# A nanobody against a DOPA 4,5-dioxygenase family protein

The target is a DOPA 4,5-dioxygenase family protein from Pseudomonadota: MPRRPENIYPRYHAHVYFGPATVEQARALRELAMVELASAASIGRFHEKLVGPHPHWSFQMAFGAESFEQVIGWLETKRAGLDVLVHGETGDDYADHTAHAMWLGNDAPLDLSGFTPKNA

The starting nanobody, numbered sequentially along its chain like the target, is: EVQLVESGGGLVQAGESLRLSCAASGSISDFDFMGWYRQPPGKQREGVAAIPDDDTSVYAESVKGRFAISKANAKNTVYLQMNSLRPEDTAVYYCKVQRDYRNYWGQGTQVTVSS

The predicted pose of the binder on its target:
Amino acid sequence: MPRRPENIYPRYHAHVYFGPATVEQARALRELAMVELASAASIGRFHEKLVGPHPHWSFQMAFGAESFEQVIGWLETKRAGLDVLVHGETGDDYADHTAHAMWLGNDAPLDLSGFTPKNA
Amino acid sequence: EVQLVESGGGLVQAGESLRLSCAASGSISDFDFMGWYRQPPGKQREGVAAIPDDDTSVYAESVKGRFAISKANAKNTVYLQMNSLRPEDTAVYYCKVQRDYRNYWGQGTQVTVSS
Repeated sequence: MPRRPENIYPRYHAHVYFGPATVEQARALRELAMVELASAASIGRFHEKLVGPHPHWSFQMAFGAESFEQVIGWLETKRAGLDVLVHGETGDDYADHTAHAMWLGNDAPLDLSGFTPKNA
Repeated sequence: EVQLVESGGGLVQAGESLRLSCAASGSISDFDFMGWYRQPPGKQREGVAAIPDDDTSVYAESVKGRFAISKANAKNTVYLQMNSLRPEDTAVYYCKVQRDYRNYWGQGTQVTVSS
């Protein structure tokens, strides 16, 4: 079972994953977030390409611990089957995408080649 | 370092219209998205309308068909046309922009709709 989101980090990114068959669903979700989560989160660019460690197309939401319950609750209600990576933002990028990674829906293997483990 | 100034608020009767303006201190073509938000008396701030980076306007369900968001890039200004106003639309209205994942808010302008 993928690790479910827990509010134990100071800040978070959520990456909403999608692909060619779900691109319009994801676009609509991002647009809804701009209206419904404006005080709680920053909304990233819509990537119809692979960026960073992500194995799927994605857009990012950034938020702090104070907004965690609001953003995660909203995503659980609105994501409608889209998988979401939720990870801590602790200053250690490798740990943030391994030990601090959490999931709504199915997990996916990340491309970690761009990160250097601090405690390898 | 982005400054926003809202204007156009006031007291109106139910059924009337107002147009809000938000002047930005930088080119609005560089923003991730822009929007209008409101805080009704005793309630949390809520979204009203937004213009994403692809310029497809998005609205809260409660204002669809009555409100219209627009922008004028040459004037660095975002507008909210509010038609068929209701007492429930009474709130402080805030302009927001997001640039490089940072959120900037205006000071707010009061809109009061009398029944």

All structures and binding effects described here are computed, and none is confirmed by experiment.

## CDR2 and the target helix

The first variant has serine in place of binder Val58, which rests against Glu31 and Val35 of a target helix. The mutation is predicted to be unfavorable for binding, and the parent is kept. No reliable complex emerges, but a small, polar serine probably covers target Val35 less well than valine does.

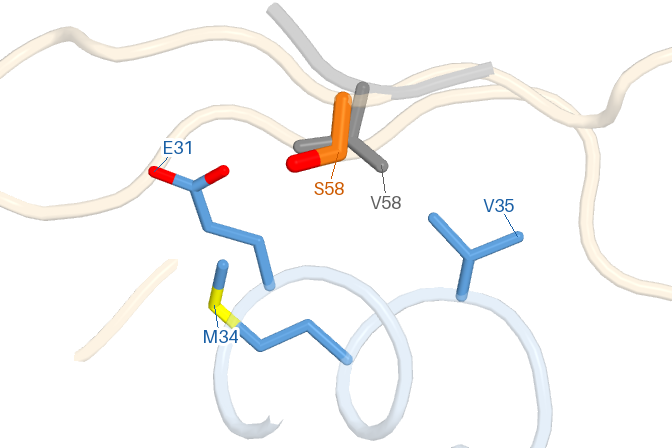
Serine in place of Val58 near target Glu31, Met34 and Val35, with the old side chain gray, the new one orange and target residues blue. Each close-up shows one of several predicted models, with close polar atoms joined by dashes; a bond that most other predictions lack is treated as absent in the text.

Consider next arginine in place of binder Asp54, which lies close to the like charge of target Glu31. It hurts predicted binding severely and is dropped. The variant has no dependable placement on the target, so the cause is uncertain. Reversing the charge might seem to relieve a repulsion, but a long cation may be unwelcome on a helix that also carries Arg30.

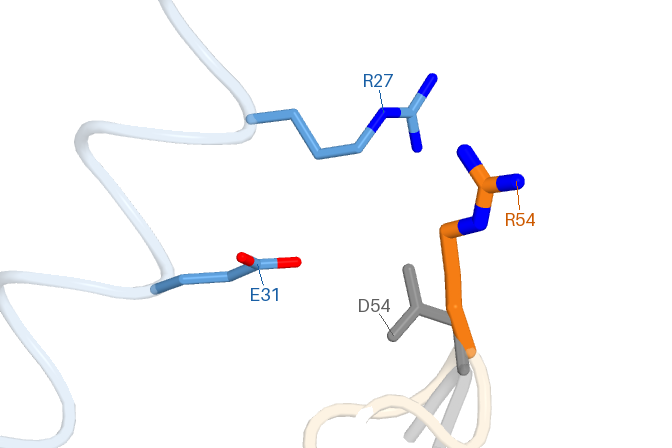
Arginine in place of Asp54, with target Arg27 and Glu31.

The binder is then changed by glutamine in place of Pro52, which touches target Met34, and aspartate in place of Arg102, which has no lasting target contact. What follows is an enhancement of predicted binding, and this variant becomes the parent. Gln52 keeps the Met34 contact and adds a hydrogen bond to target Arg30, while binder Asp53 loses its salt bridge to that arginine. Asp102 stays out of contact. The new hydrogen bond may help, as may the more negative charge, but the two mutations cannot be weighed separately.

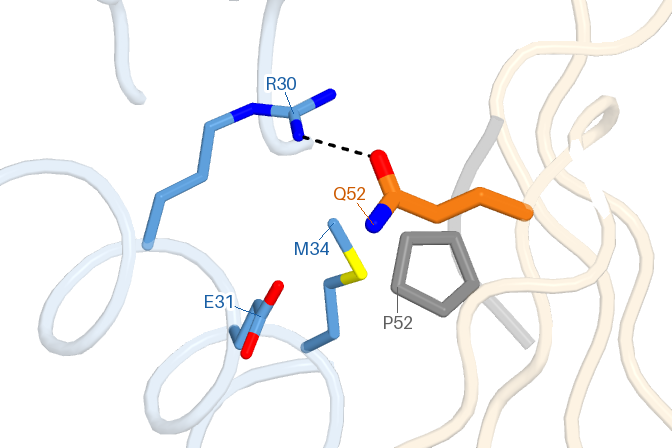
Glutamine in place of Pro52, with target Arg30, Glu31 and Met34.

## CDR1, CDR3 and the target loop

Lysine in place of Asp32 alters a CDR1 residue that forms a salt bridge with target Arg45. The result is a large loss of predicted binding relative to the parent, which is retained. The model finds no convincing arrangement for the pair, most likely because an attraction to Arg45 has become a repulsion.

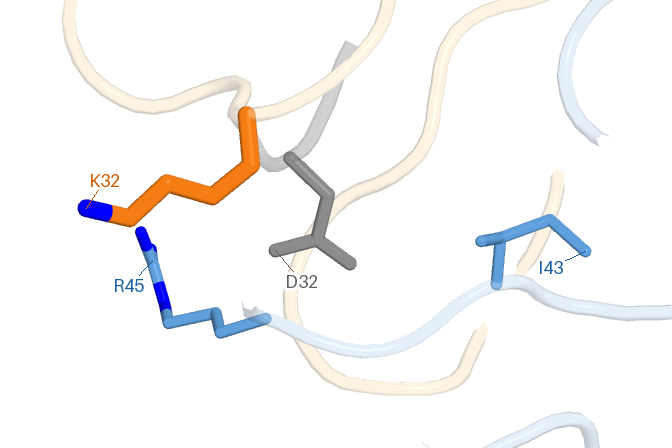
Lysine in place of Asp32, laid onto the parent's pose, with target Ile43 and Arg45.

In CDR3, methionine in place of Gln98 is combined with arginine in place of Tyr101. Gln98 lies against target Ser42 and Ile43 and hydrogen-bonds to the Ile43 backbone. Tyr101 touches target Ser42, Gly44 and Gln60, and its backbone bonds to Ser42. Predicted binding is greatly weakened, so neither mutation is kept. With no trustworthy complex to inspect, either could be responsible: methionine lacks glutamine's hydrogen-bonding amide, and arginine brings positive charge toward the loop bearing target Arg45.

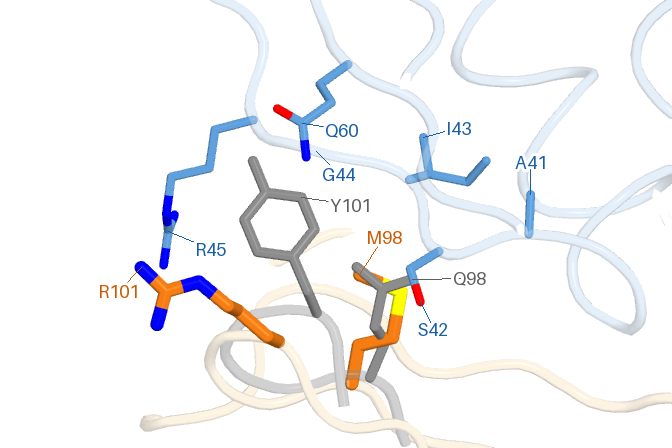
Methionine in place of Gln98 and arginine in place of Tyr101, laid onto the parent's pose, with target Ala41 through Arg45 and Gln60.

Leucine in place of Tyr101 changes the same neighbor of target Ser42, Gly44 and Gln60, this time alone. The mutation boosts predicted affinity and is carried forward. Leu101 preserves the backbone bond and the contacts with Ser42 and Gln60, trading Gly44 for Ala62 on a target strand. Binder Asp100 also gains a salt bridge to target Arg45. A compact, uncharged side chain seems to fit better between loop and strand, perhaps letting the adjacent aspartate settle.

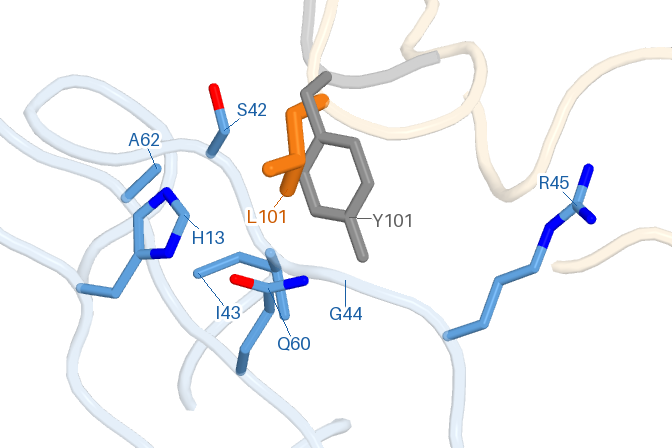
Leucine in place of Tyr101, with target His13, Ser42 through Arg45, Gln60 and Ala62.

## The surface around target Met34

The next variant has leucine in place of Phe33 and asparagine in place of Thr56. Binder Phe33 spans target Met34, Ala38 and Ile43, whereas Thr56 only grazes target Glu31. The pair is predicted to be highly unfavorable for binding and is set aside. Leu33 reaches only Met34, and Asn56 makes no steady contact. Elsewhere, binder Asp53 replaces Asp100 as a partner of target Arg45, and Gln98 no longer rests against target Ile43. Reduced coverage of the nonpolar patch is a plausible cause, although position 56 may contribute.

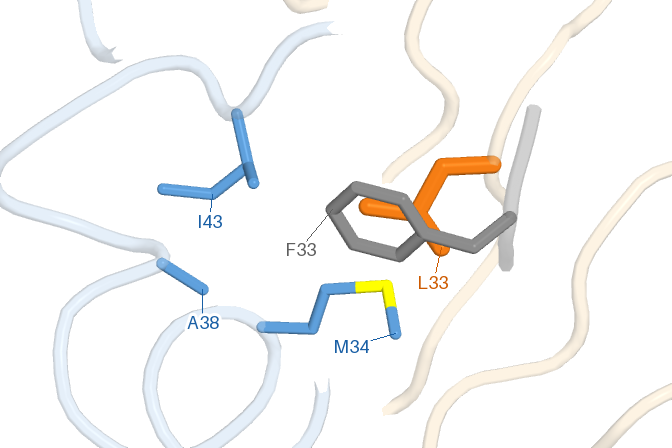
Leucine in place of Phe33, with target Met34, Ala38 and Ile43.

Now take leucine in place of binder Ala50, another neighbor of target Met34. It leaves predicted binding about the same, and the parent stands. Leu50 still touches Met34, and binder Gly47 gains a backbone-to-backbone hydrogen bond with target Val35. However, Phe33, Val58 and Gln98 lose their packing against target Ala38, Val35 and Ile43, respectively. The added bulk appears to redistribute contacts without improving the overall fit.

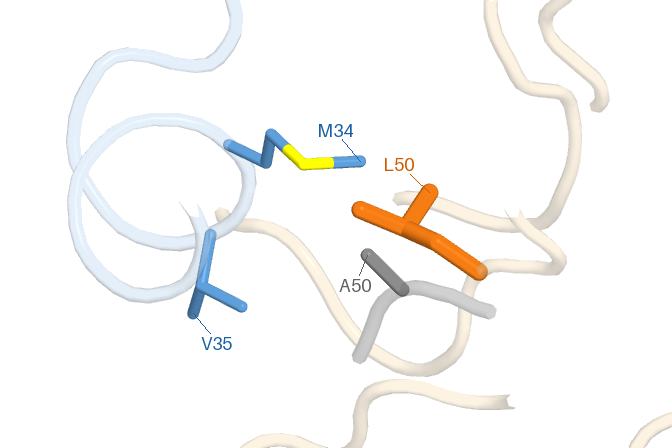
Leucine in place of Ala50, with target Met34 and Val35.

## The flanks of target Arg45 and Ser42

CDR1 is changed by glycine in place of Asp30, a residue with no persistent target contact. What follows is enhanced predicted binding, making this variant the parent. Gly30 just brushes target Arg45, binder Asp32 now lies against that arginine, and binder Lys96 gains a hydrogen bond to the backbone of target Ala41. The benefit is probably indirect: glycine allows backbone conformations that could help CDR1 nestle against the loop.

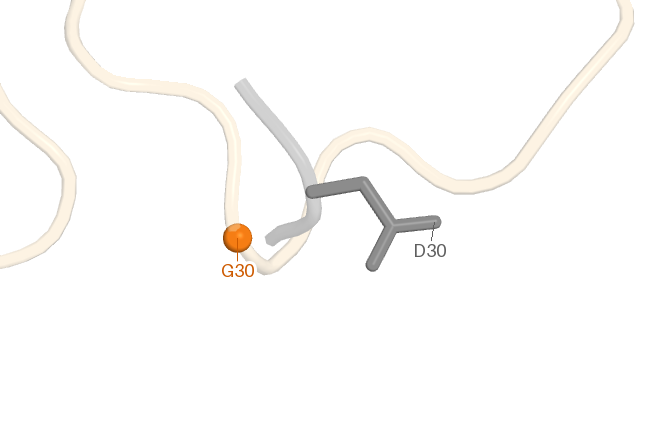
Glycine in place of Asp30, with no target residue close enough to be drawn.

Another variant combines phenylalanine in place of Arg99, which has no steady target contact, with tyrosine in place of Asn103, which hydrogen-bonds to target Ser42. The result is a predicted gain over the parent, and both mutations are kept. Tyr103 lies against Ser42, while binder Gln98 exchanges its packing against that serine for a hydrogen bond. Phe99 only skims target Arg45, but binder Asp100 now rests against that arginine and bonds to its backbone. The hydrogen bonds from Gln52 to target Arg30 and from Lys96 to target Ala41 disappear. Removing a positive charge near Arg45 and covering Ser42 could each help, and neither is tested alone.

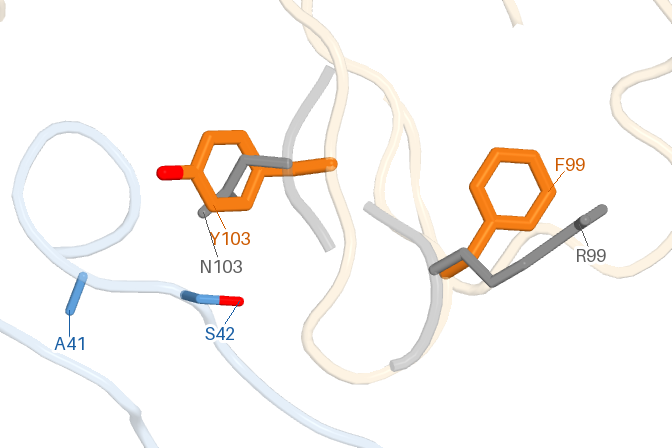
Phenylalanine in place of Arg99 and tyrosine in place of Asn103, with target Ala41 and Ser42.

## Side chains facing target Glu31, Arg45 and Ser42

Asparagine in place of Gln52 shortens a binder residue that, in the current parent, hydrogen-bonds to target Glu31 and touches Met34. Predicted binding is essentially unchanged, and glutamine stays. Asn52 holds the Glu31 bond but loses Met34. Several contacts with target Ala38 and Ser39 lapse, while binder Gln98 regains its bond to the backbone of target Ile43. Either amide seems adequate here.

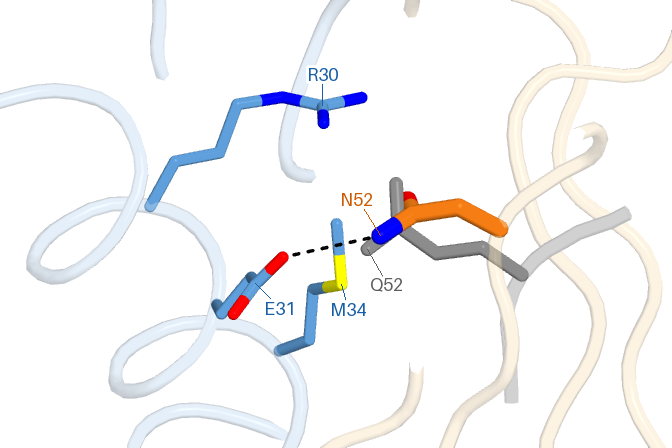
Asparagine in place of Gln52, with target Arg30, Glu31 and Met34.

Tyrosine in place of binder Asp32 changes a residue that both lies against target Arg45 and pairs with its charge. The mutation sharply compromises predicted affinity and is discarded. Tyr32 touches target Gly44 and Arg45 and hydrogen-bonds to the latter, but the salt bridge is gone. Binder Asp100 also loses its hold on Arg45, and Leu101 its backbone bond to target Ser42. A neutral ring apparently cannot stand in for the carboxylate, and its bulk may disturb CDR3.

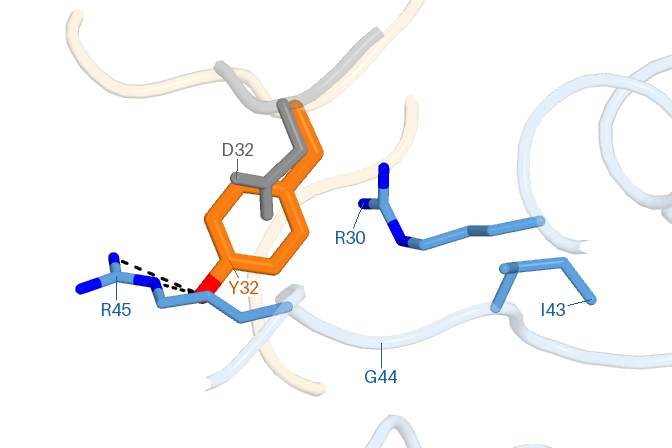
Tyrosine in place of Asp32, with target Arg30, Ile43, Gly44 and Arg45.

Phenylalanine in place of binder Tyr103 removes the hydroxyl from the ring that covers target Ser42. It is predicted to be roughly neutral for binding, so the parent is retained. Phe103 makes the same contact, suggesting that the hydroxyl contributes little.

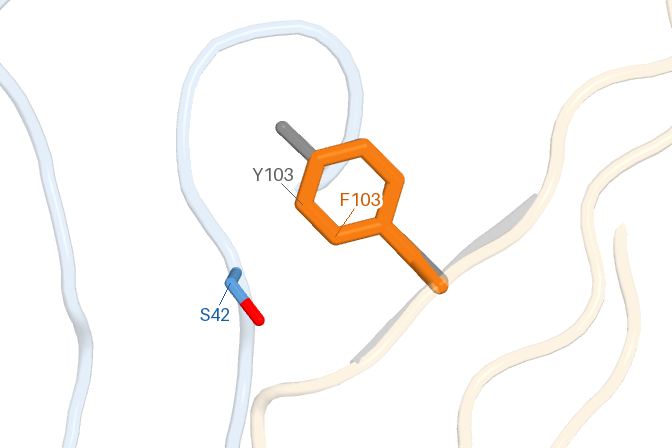
Phenylalanine in place of Tyr103, with target Ser42.

## From target Met34 across the loop to the strands

Consider valine in place of binder Phe33, the ring that bridges target Met34, Ala38 and Ile43. It hurts predicted binding badly and is not kept. The model cannot place this variant with confidence. Valine is nonpolar too, but probably too short to join helix and loop, in keeping with the reduced reach of leucine at this position.

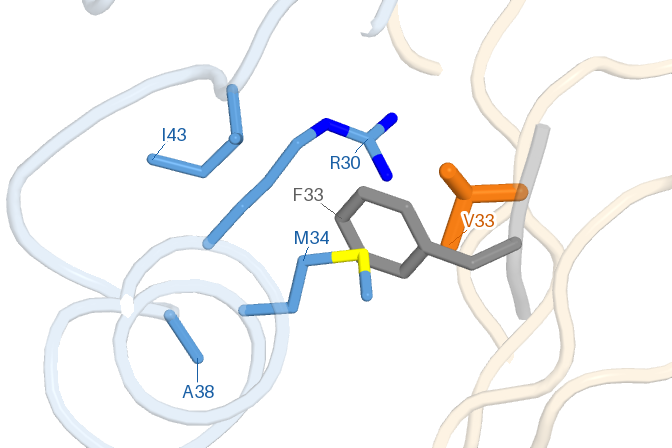
Valine in place of Phe33, with target Arg30, Met34, Ala38 and Ile43.

The binder is next changed by glutamate in place of Asp32 and isoleucine in place of Asp100. Both aspartates rest against target Arg45, Asp32 forming a salt bridge and Asp100 a hydrogen bond to its backbone. What follows is impaired predicted binding, and the parent remains. Both new residues still touch Arg45, but Glu32 pairs with target Arg30 instead, and Ile100 loses the hydrogen bond. Binder Leu101 also lets go of target Ser42 and Gln60. The longer acid, the missing carboxylate at position 100, or both may loosen the grip on the loop.

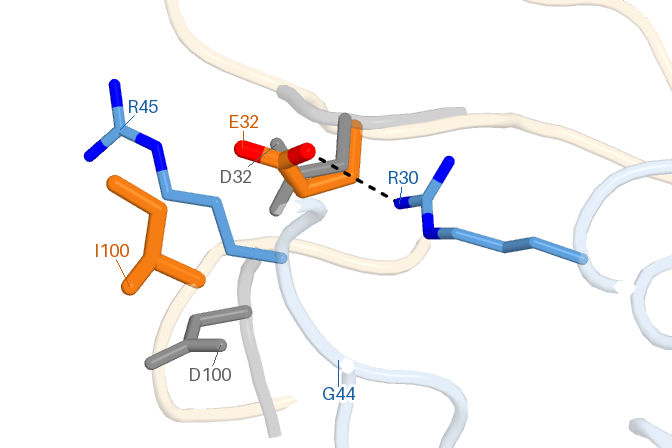
Glutamate in place of Asp32 and isoleucine in place of Asp100, with target Arg30, Gly44 and Arg45.

Methionine in place of Phe33 is paired with tyrosine in place of Leu101. Binder Phe33 covers target Met34, Ala38 and Ile43, while Leu101 touches target Ser42, Gln60 and Ala62 and bonds to Ser42 through its backbone. The result is a large predicted loss relative to the parent, and the variant is dropped. The binder shifts on the target: Met33 reaches only Met34, Tyr101 meets target His13 instead of leucine's partners, and Asp100 leaves target Arg45. Both mutations may contribute, since tyrosine fared worse than leucine earlier and every variant lacking Phe33 does poorly.

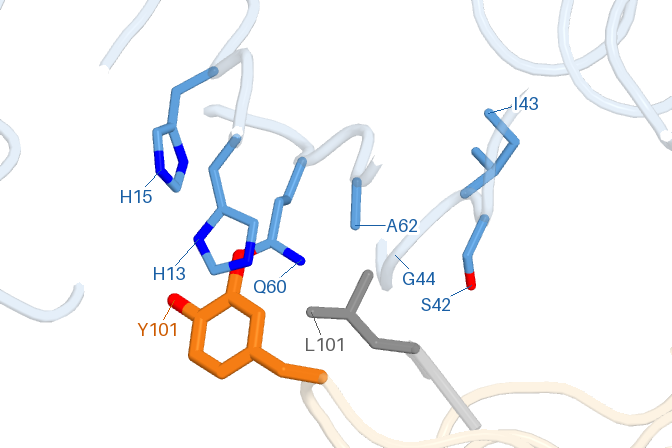
Tyrosine in place of Leu101, with target His13, His15, Ser42 through Gly44, Gln60 and Ala62.

## What the target wants from a binder

The best design overall carries Gly30, Gln52, Phe99, Leu101, Asp102 and Tyr103. It has a confidently modelled interface and is predicted to bind far better than the starting nanobody: EVQLVESGGGLVQAGESLRLSCAASGSISGFDFMGWYRQPPGKQREGVAAIQDDDTSVYAESVKGRFAISKANAKNTVYLQMNSLRPEDTAVYYCKVQFDLDYYWGQGTQVTVSS

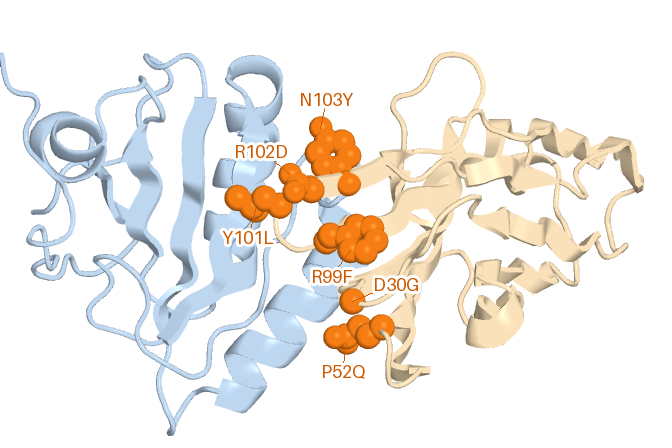
The whole final complex, with the target pale blue, the binder pale orange and side chains that differ from the start as orange spheres.

On the target's nonpolar surface, the predictions favor phenylalanine at binder position 33, spanning Met34, Ala38 and Ile43, and valine over serine at 58, against Val35. Extra bulk at 50 brings no net gain, and either amide at 52 can bond to target Glu31. Binder Tyr37, Arg45, Gly47, Lys96 and Trp105 add contacts along target Met34 to Ser39, though none is varied here.

Around target Arg45, the predictions favor aspartate at binder position 32 and a flexible glycine at 30, with Asp100 as a likely further support. Target Ser42 is well served by the hydrogen bond from Gln98, an aromatic ring at 103 and leucine at 101, which also reaches target Gln60 and Ala62.

The predictions argue against smaller side chains at binder position 33, lysine or tyrosine at 32, and arginine at 54. Every variant that adds positive charge fares much worse, even where the new charge lies close to an acidic target residue.